# A nanobody against an Agrobacterium-group DUF6894 protein

Near the C-terminus of the target, a DUF6894 domain-containing protein from Rhizobium radiobacter, a loop carries an arginine whose charged tip can form both salt bridges and hydrogen bonds. Nearby lie a helix face and the edge of a β-strand. What should a nanobody offer this surface? Every structure and outcome here is computed, with effects on binding predicted from modelled interfaces rather than measured.

Target sequence: MPRYFFHVRDAEGLSVDTEGAMLSDDERACIEAVQAAREMLAEKILKNEVVDGAEFEVVRGDGVLVAKIPLKSVVRFE

Starting nanobody: QVQLQESGGGLVQAGGSLRLSCAVSGSFALLLYLDWYRQAPGKQRELVASLDVLGETEYADSVKGRFTITRDNAKNTVYLQMNSLKPEDTAVYYCHADSIWLYEDEDVYEYWGQGTQVTVSS

Predicted structure:
Amino acid sequence: MPRYFFHVRDAEGLSVDTEGAMLSDDERACIEAVQAAREMLAEKILKNEVVDGAEFEVVRGDGVLVAKIPLKSVVRFE
Amino acid sequence: QVQLQESGGGLVQAGGSLRLSCAVSGSFALLLYLDWYRQAPGKQRELVASLDVLGETEYADSVKGRFTITRDNAKNTVYLQMNSLKPEDTAVYYCHADSIWLYEDEDVYEYWGQGTQVTVSS
């Protein structure tokens, strides 16, 4: 099973995930990243923090950038 | 790029049922949201049902308990099961997706199907 890293990029820079997680494939890694993004967004809302263009960068252990997932993309406002 | 093709629309009597299908094709995209919208003559397009990448669903109040959105990942197809149909459900129904590209530094993209007519007679 490949290892995937879930880095967070925001206005202050890149927060590197040094541990990662073993997941079955790229799609599952992206689903995990969407869930993590929603959790982080919820936490920021509870703390009255600004969502400042933050995004997850999902990187596979071989260095391939699988996806960039903006926090704002995982929720919809009418 | 993602392509969406609807099918299953038609004419049905009030109280009847219909199942719409949306075949999803394309490569290198994560589908964040898969939706059904509808538009009746002279009205704005409205969200009917939504299914996100985590499996969470949302429905318009007017269809709750009557309509069900599902996805068959093996067939890459989204369905809208419509039960207890009413004349007010008469509209063009559209399949819709919000997606992000994989393996590329790209933005979120929105895709629409061509629409399928549903007509509910009293």
């Amino acid at each position: 099973m490949p290892r995937y890293f879930f880095h967070v990029r925001d206005a202050e820079g890149l927060s590197v995930d040094t541990e990662g997680a073993m997941l079955s494939d790229d799609e599952r890694a992206c689903i995990e990243a969407v869930q993590a993004a929603r959790e982080m967004l919820a936490e920021k809302i509870l703390k009255n923090e600004v969502v400042d263009g933050a995004e997850f960068e999902v990187v596979r252990g071989d260095g391939v950038l699988v996806a960039k997932i903006p926090l704002k993309s995982v929720v919809r406002f009418e | 790029q993602v392509q969406l093709q609807e099918s299953g629309g038609g004419l049905v009597q009030a109280g009847g049922s219909l199942r719409l299908s949306c075949a999803v094709s394309g490569s290198f995209a994560l589908l964040l949201y898969l939706d059904w919208y509808r538009q009746a003559p002279g009205k704005q397009r409205e969200l009917v049902a939504s299914l996100d990448v985590l499996g969470e669903t949302e429905y318009a109040d007017s269809v709750k308990g009557r309509f069900t959105i599902t996805r068959d990942n093996a067939k890459n197809t989204v369905y809208l099961q419509m039960n207890s149909l009413k004349p007010e459900d008469t509209a063009v129904y559209y399949c819709h997706a919000d997606s992000i590209w994989l393996y590329e530094d790209e933005d979120v993209y929105e895709y629409w199907g061509q629409g399928t007519q549903v007509t509910v007679s009293s």

Numbering runs sequentially along each chain and follows no antibody scheme. That arginine is the target's R76, and the binder meets it with Y33, D35, S50 and D98. The binder's L30, V53, L54 and D52 face the target helix spanning D26 to R38, while CDR3 follows the target strand around V66 and K68. All substitutions are in the binder, and each design is built on the running best and compared with it.

## CDR1 and its partner loops

What happens with L30I and Y33K, both in CDR1? The design underperforms the start in silico by a wide margin. The binder's L30 touched target C30, while Y33 lay against target R76 and hydrogen-bonded to R38 and the V74 backbone. The new complex cannot be modelled reliably. A lysine between arginines may be repelled, but the isoleucine could also contribute.

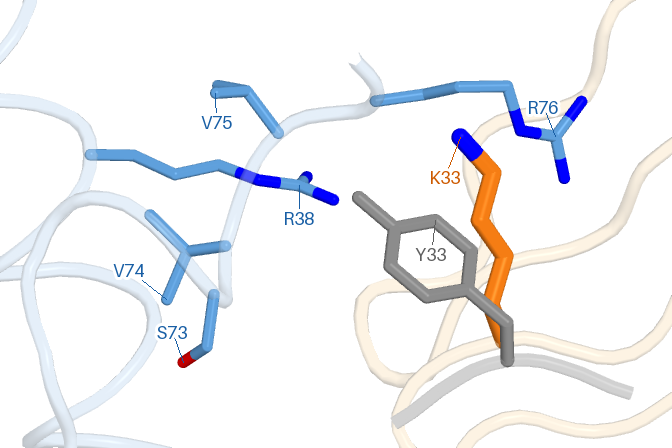
Y33K near target R38, V74 and R76, with the old side chain in gray, the new one in orange and target residues in blue. In every panel, a dashed line is a polar contact in that particular model; the text counts only contacts that most of the models share.

How about L30W, with Y103F in CDR3? A much weaker binder is expected. The tryptophan leans on target D26 and E27 instead of C30. The binder's Y103 had hydrogen-bonded to target D26, rested against V64 and V66, and paired backbone to backbone with V66. Phenylalanine lacks the hydroxyl and keeps no lasting contact, suggesting that this group helps seat the loop.

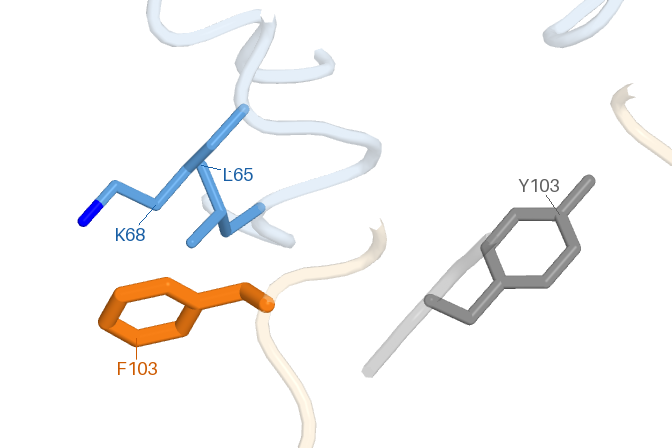
Y103F near target L65 and K68, with the old binder laid onto the new pose.

Suppose we combine L32I in CDR1 with Y103H? This pair underperforms in silico. The isoleucine keeps the contact with target S73 and adds V74. Histidine preserves backbone pairing with target V66, but the shorter side chain loses D26 and V64. Holding the strand edge alone may be insufficient.

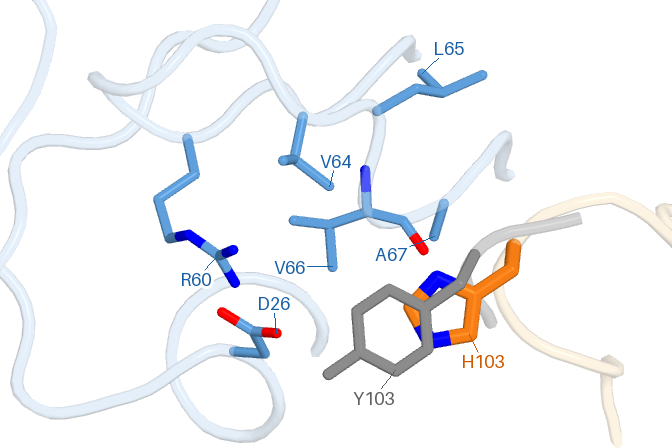
Y103H beside target D26 and the stretch from V64 to A67.

What do L30F and V53A, in CDR1 and CDR2, do together? The design outperforms the start in silico and becomes the running best. Where leucine touched only target C30, phenylalanine spreads across E27, C30, I31 and V34. The binder's V53 had covered target I31 and V34, whereas alanine just grazes I31. A flat ring suits this largely nonpolar helix face, and alanine may make room for it, though neither is tested alone. Both are carried forward.

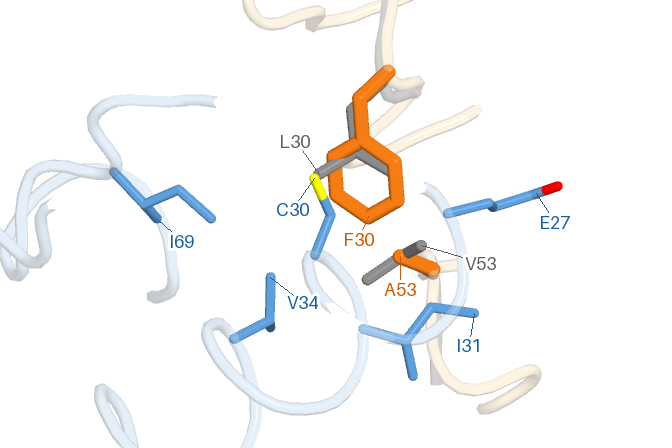
L30F and V53A with target E27, C30, I31 and V34.

How does L32H fare alongside H96N, at the base of CDR3? Predicted binding is far weaker than for the running best. The binder's L32 had rested on target S73, and H96 only brushed R76. No dependable model of the new complex emerges, so contacts cannot tell us which substitution matters.

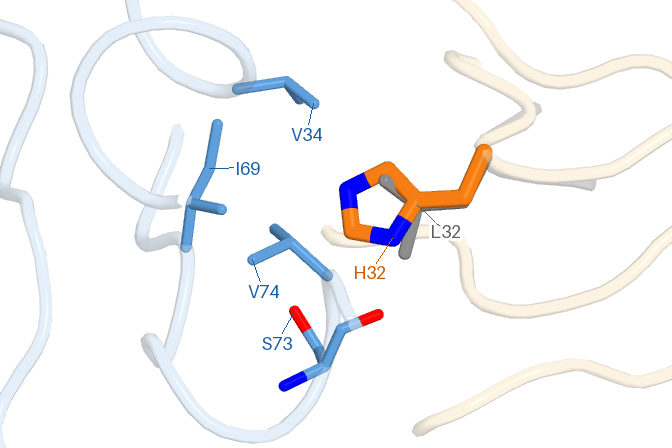
L32H near target V34, I69, S73 and V74.

And L32Y, with E106R in CDR3? In silico, it underperforms badly. The tyrosine leaves target S73 for V34, and the arginine loses the glutamate's faint contact with target K68. The binder's L54 and V108 also lose their hold on target I31 and P70, respectively. Added bulk or positive charge near a lysine could be responsible.

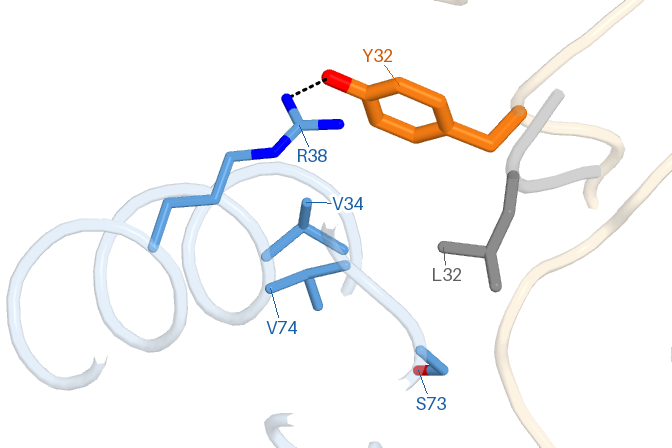
L32Y near target V34, R38, S73 and V74.

## Around the target's arginines

What if D35E in CDR1 accompanies A53Y? We expect a much weaker binder. Glutamate retains the salt bridge to target R76, and tyrosine covers target I31 and V34 and hydrogen-bonds to R38. However, the binder loses its D52 salt bridge to R38, its Y33 bond to the V74 backbone and its S50 bond to R76. New contacts can come at the expense of existing ones.

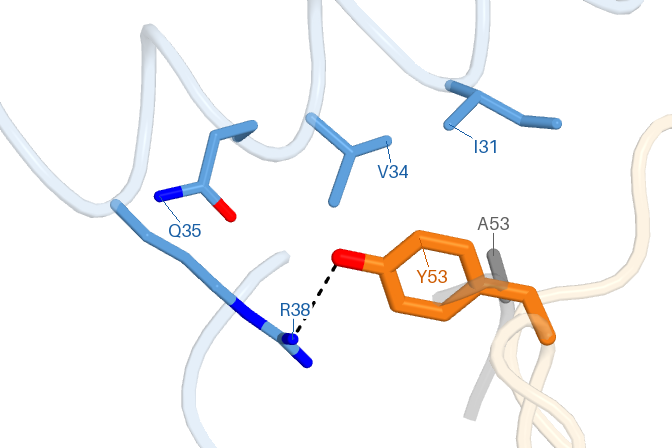
A53Y with target I31, V34, Q35 and R38.

Would D35S and A53G, smaller residues at those positions, behave differently? They too underperform heavily in silico, and the binder's placement is uncertain. Serine cannot replace the aspartate's charge opposite target R76, and glycine may loosen CDR2, but neither idea can be checked against contacts.

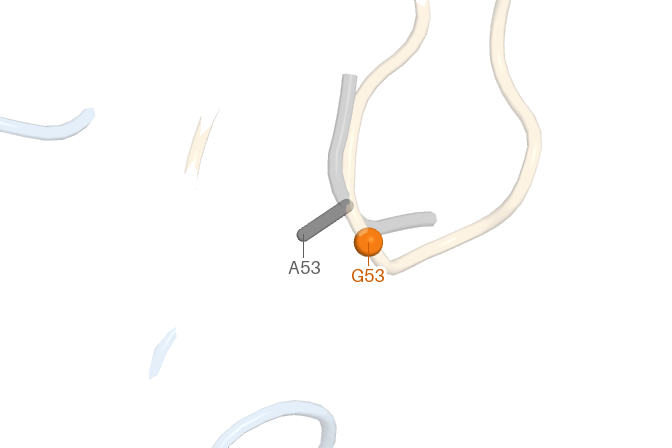
A53G, with no target residue close enough to be drawn.

What comes of pairing A53Y with I100W in CDR3? The design is expected to bind far more weakly. The tryptophan touches target S73 rather than I69, giving up the isoleucine's nonpolar partner. The tyrosine again bonds to target R38, and again the binder's D52 salt bridge and Y33 backbone bond disappear. That repetition suggests a large ring at 53 crowds its neighbours.

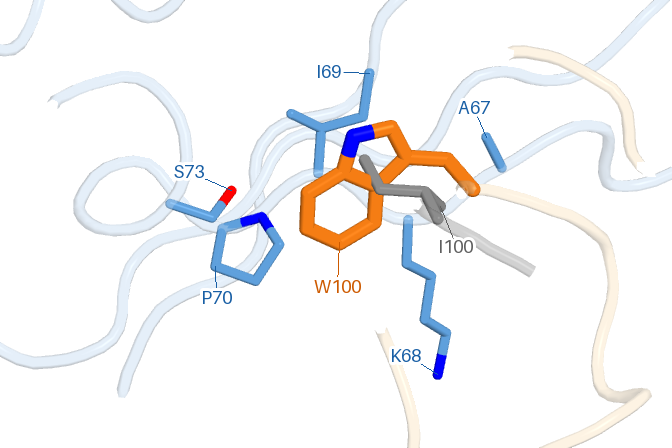
I100W beside target K68, I69, P70 and S73.

What about D35N, with S50T in CDR2? This design underperforms the running best by a large margin in silico. Both residues hydrogen-bond to target R76, but neutral asparagine forms no salt bridge. Farther away, the binder's Y103 loses target D26 and V64. Either the missing charge or that distant disturbance could matter.

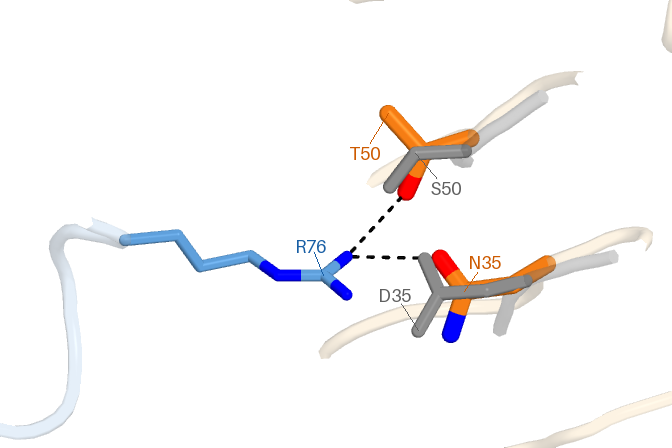
D35N and S50T with target R76.

Now take D35G together with D98T in CDR3: what is the result? A weaker binder is predicted. Both aspartates formed salt bridges with target R76, and neither replacement keeps steady contact. The binder's E58 picks up a salt bridge to R76, which may explain why the loss is smaller than with D35N and S50T.

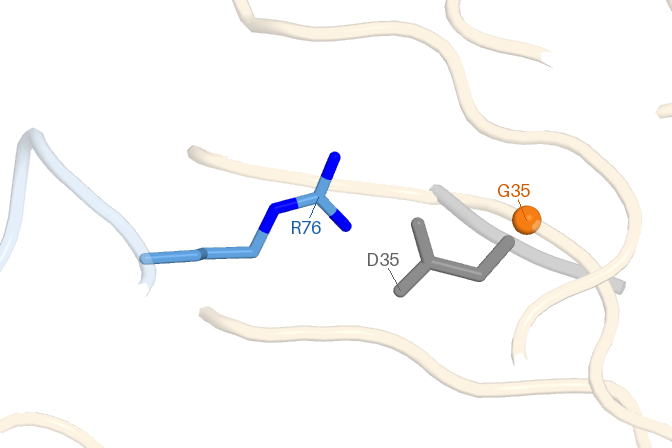
D35G near target R76.

## The helix face and the strand edge

Where does A53Y lead when combined with Y103D? It underperforms severely in silico. The binder shifts on the target, and the tyrosine once more bonds to target R38 while D52 loses its salt bridge. The aspartate keeps none of Y103's contacts. It has no ring to lay against the target's valines, and target D26 would be expected to repel it.

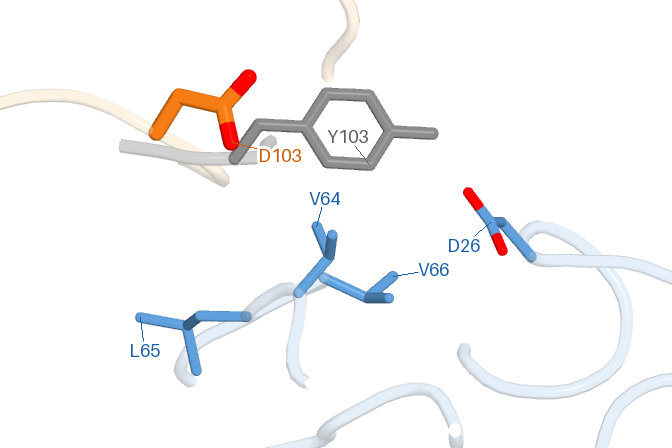
Y103D near target D26, V64, L65 and V66.

How do F30W and I100L compare with the running best? They are expected to give a weaker binder. Tryptophan retains target C30, I31 and V34 but loses E27, while leucine still meets target I69. The binder's Y103 no longer lies against target D26, and V108 leaves P70. Side-chain shape may matter even when the chemistry is similar.

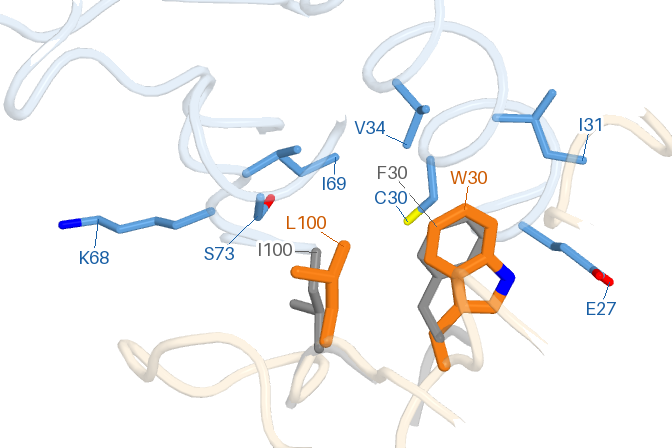
F30W and I100L with target C30, I31, V34 and I69.

What follows from Y33F, with D107G in CDR3? The pair outperforms the running best in silico and takes its place. Phenylalanine gives up the tyrosine's hydrogen bonds to target R38 and the V74 backbone, and settles against V74, V75 and R76. The binder's L54 trades target V34 for R38. Nonpolar contact may serve position 33 better than the hydroxyl does. Position 107 has no steady target contact before or after, but glycine could alter the loop, so credit remains unassigned. Both substitutions stay.

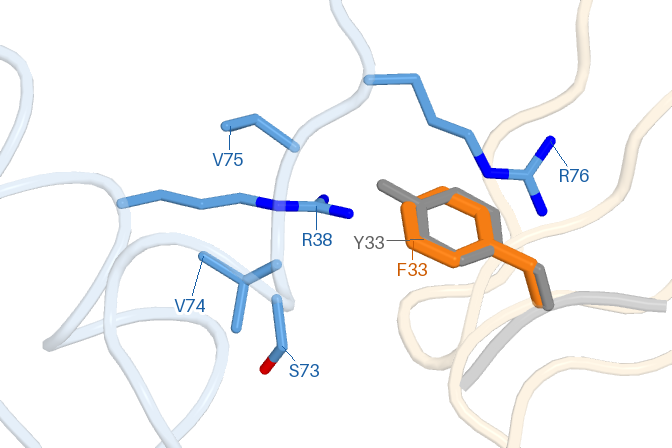
Y33F with target R38, V74, V75 and R76.

What is the effect of L54V in CDR2 plus I100S? Binding is predicted to be much weaker. Leucine reached target I31, Q35 and R38, while the shorter valine keeps only Q35. Serine merely skims target I69 and its neighbours, and the binder's Y103 loses target D26 and V64. Nonpolar coverage shrinks on both helix and strand, a plausible cause.

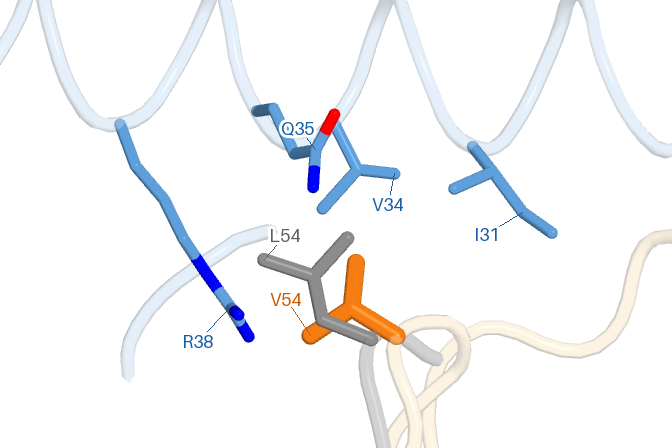
L54V with target I31, V34, Q35 and R38.

## Along CDR3

Do E104T and D105E change the picture? The design performs about the same in silico, so the running best stays. Threonine lightly touches target L65 and K68, where E104 had no steady partner. The longer acid at 105 retains the salt bridge to target K68 and also reaches L65, with no clear predicted benefit.

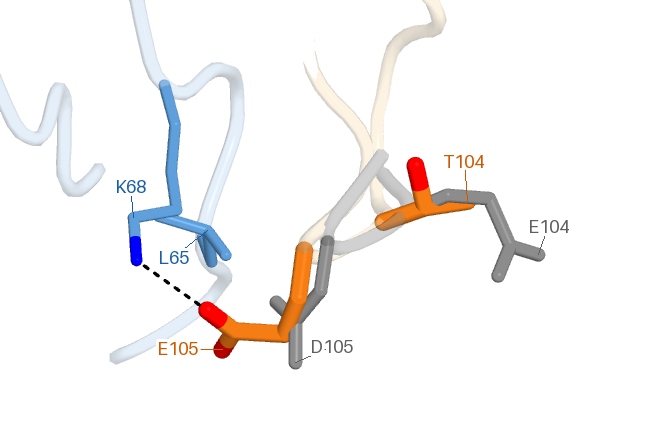
D105E and E104T with target L65 and K68.

What should we expect from D35A with V108S? A far weaker binder is the prediction. Alanine loses the salt bridge and scarcely reaches target R76. Serine gives up the valine's contact with target P70 and only brushes S73. A charge pair and a nonpolar contact vanish together, so their costs cannot be separated.

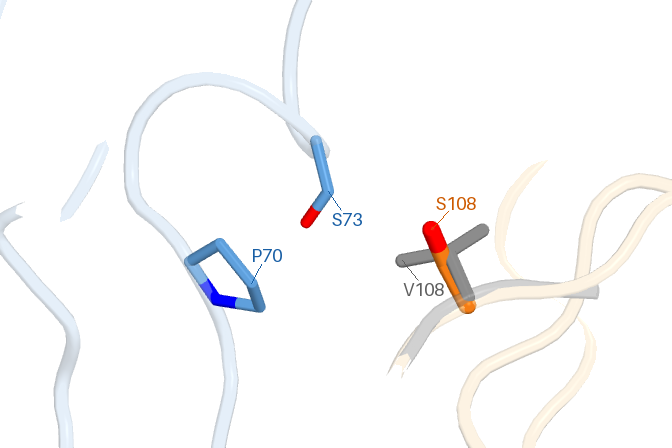
V108S near target P70 and S73.

How does L54V do in the company of Y103F? The combination strongly underperforms in silico. This time valine touches target I31, V34 and Q35, though it still misses R38. Phenylalanine again makes no stable contact, and the binder's D105 and V108 lose their K68 salt bridge and P70 contact. The repeated disengagement supports a role for the tyrosine hydroxyl.

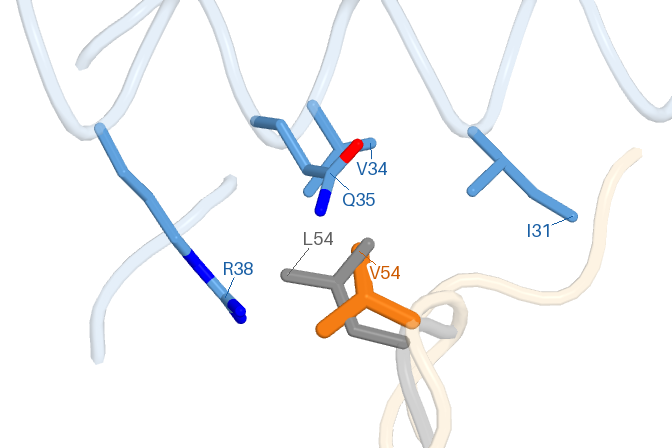
L54V beside target I31, V34, Q35 and R38.

And what of D105E with Y109A? The design is expected to bind about as well as the running best, which is kept. Position 109 has no steady target contact with either side chain. Here the glutamate loses target K68 altogether, which suggests that this salt bridge is dispensable.

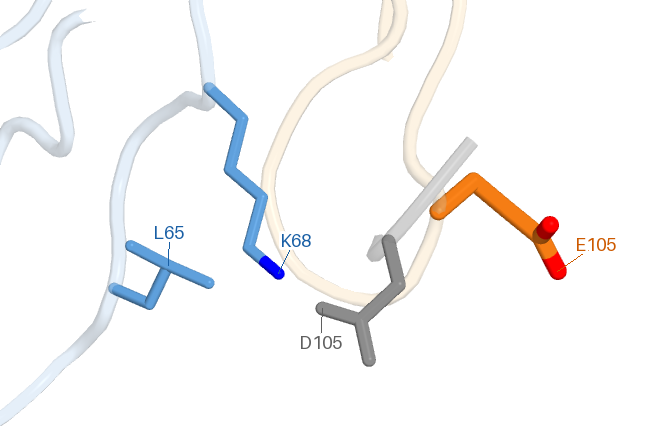
D105E near target L65 and K68.

## The interface as a whole

The best design overall carries L30F, Y33F, V53A and D107G. It far outperforms the start in silico, and its interface is modelled with confidence.

Its sequence: QVQLQESGGGLVQAGGSLRLSCAVSGSFAFLLFLDWYRQAPGKQRELVASLDALGETEYADSVKGRFTITRDNAKNTVYLQMNSLKPEDTAVYYCHADSIWLYEDEGVYEYWGQGTQVTVSS

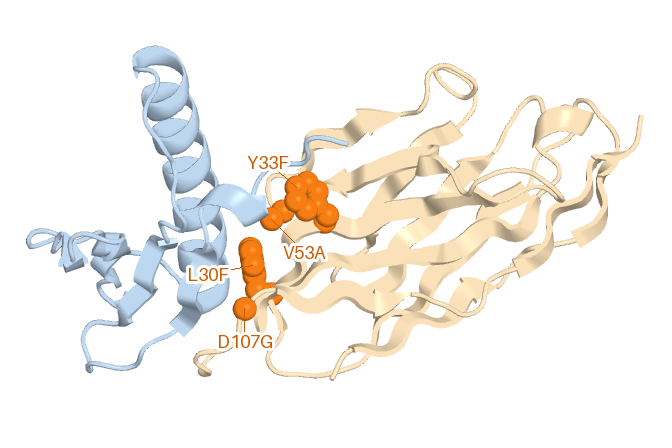
The whole final complex, with the target pale blue, the binder pale orange and side chains that differ from the start as orange spheres.

So what does this target want? Because substitutions come in pairs, preferences at single positions are inferences. On the target helix, the predictions favor phenylalanine at binder position 30 over C30, I31 and V34, with a small alanine at 53, leucine at 54 and D52 paired with R38. Around target R76, they favor aspartates at binder positions 35 and 98, phenylalanine at 33 and leucine at 32, against nearby S73.

Along the target strand, they favor the binder's Y103, which bonds to D26 and the V66 backbone, supported by nonpolar I100, L102 and V108 against target I69, V66 and P70. Binder positions 104, 105 and 109 appear more tolerant.

The predictions argue against tryptophan at binder positions 30 or 100, lysine at 33, tyrosine or glycine at 53, shortening L54, and replacing D35 or Y103.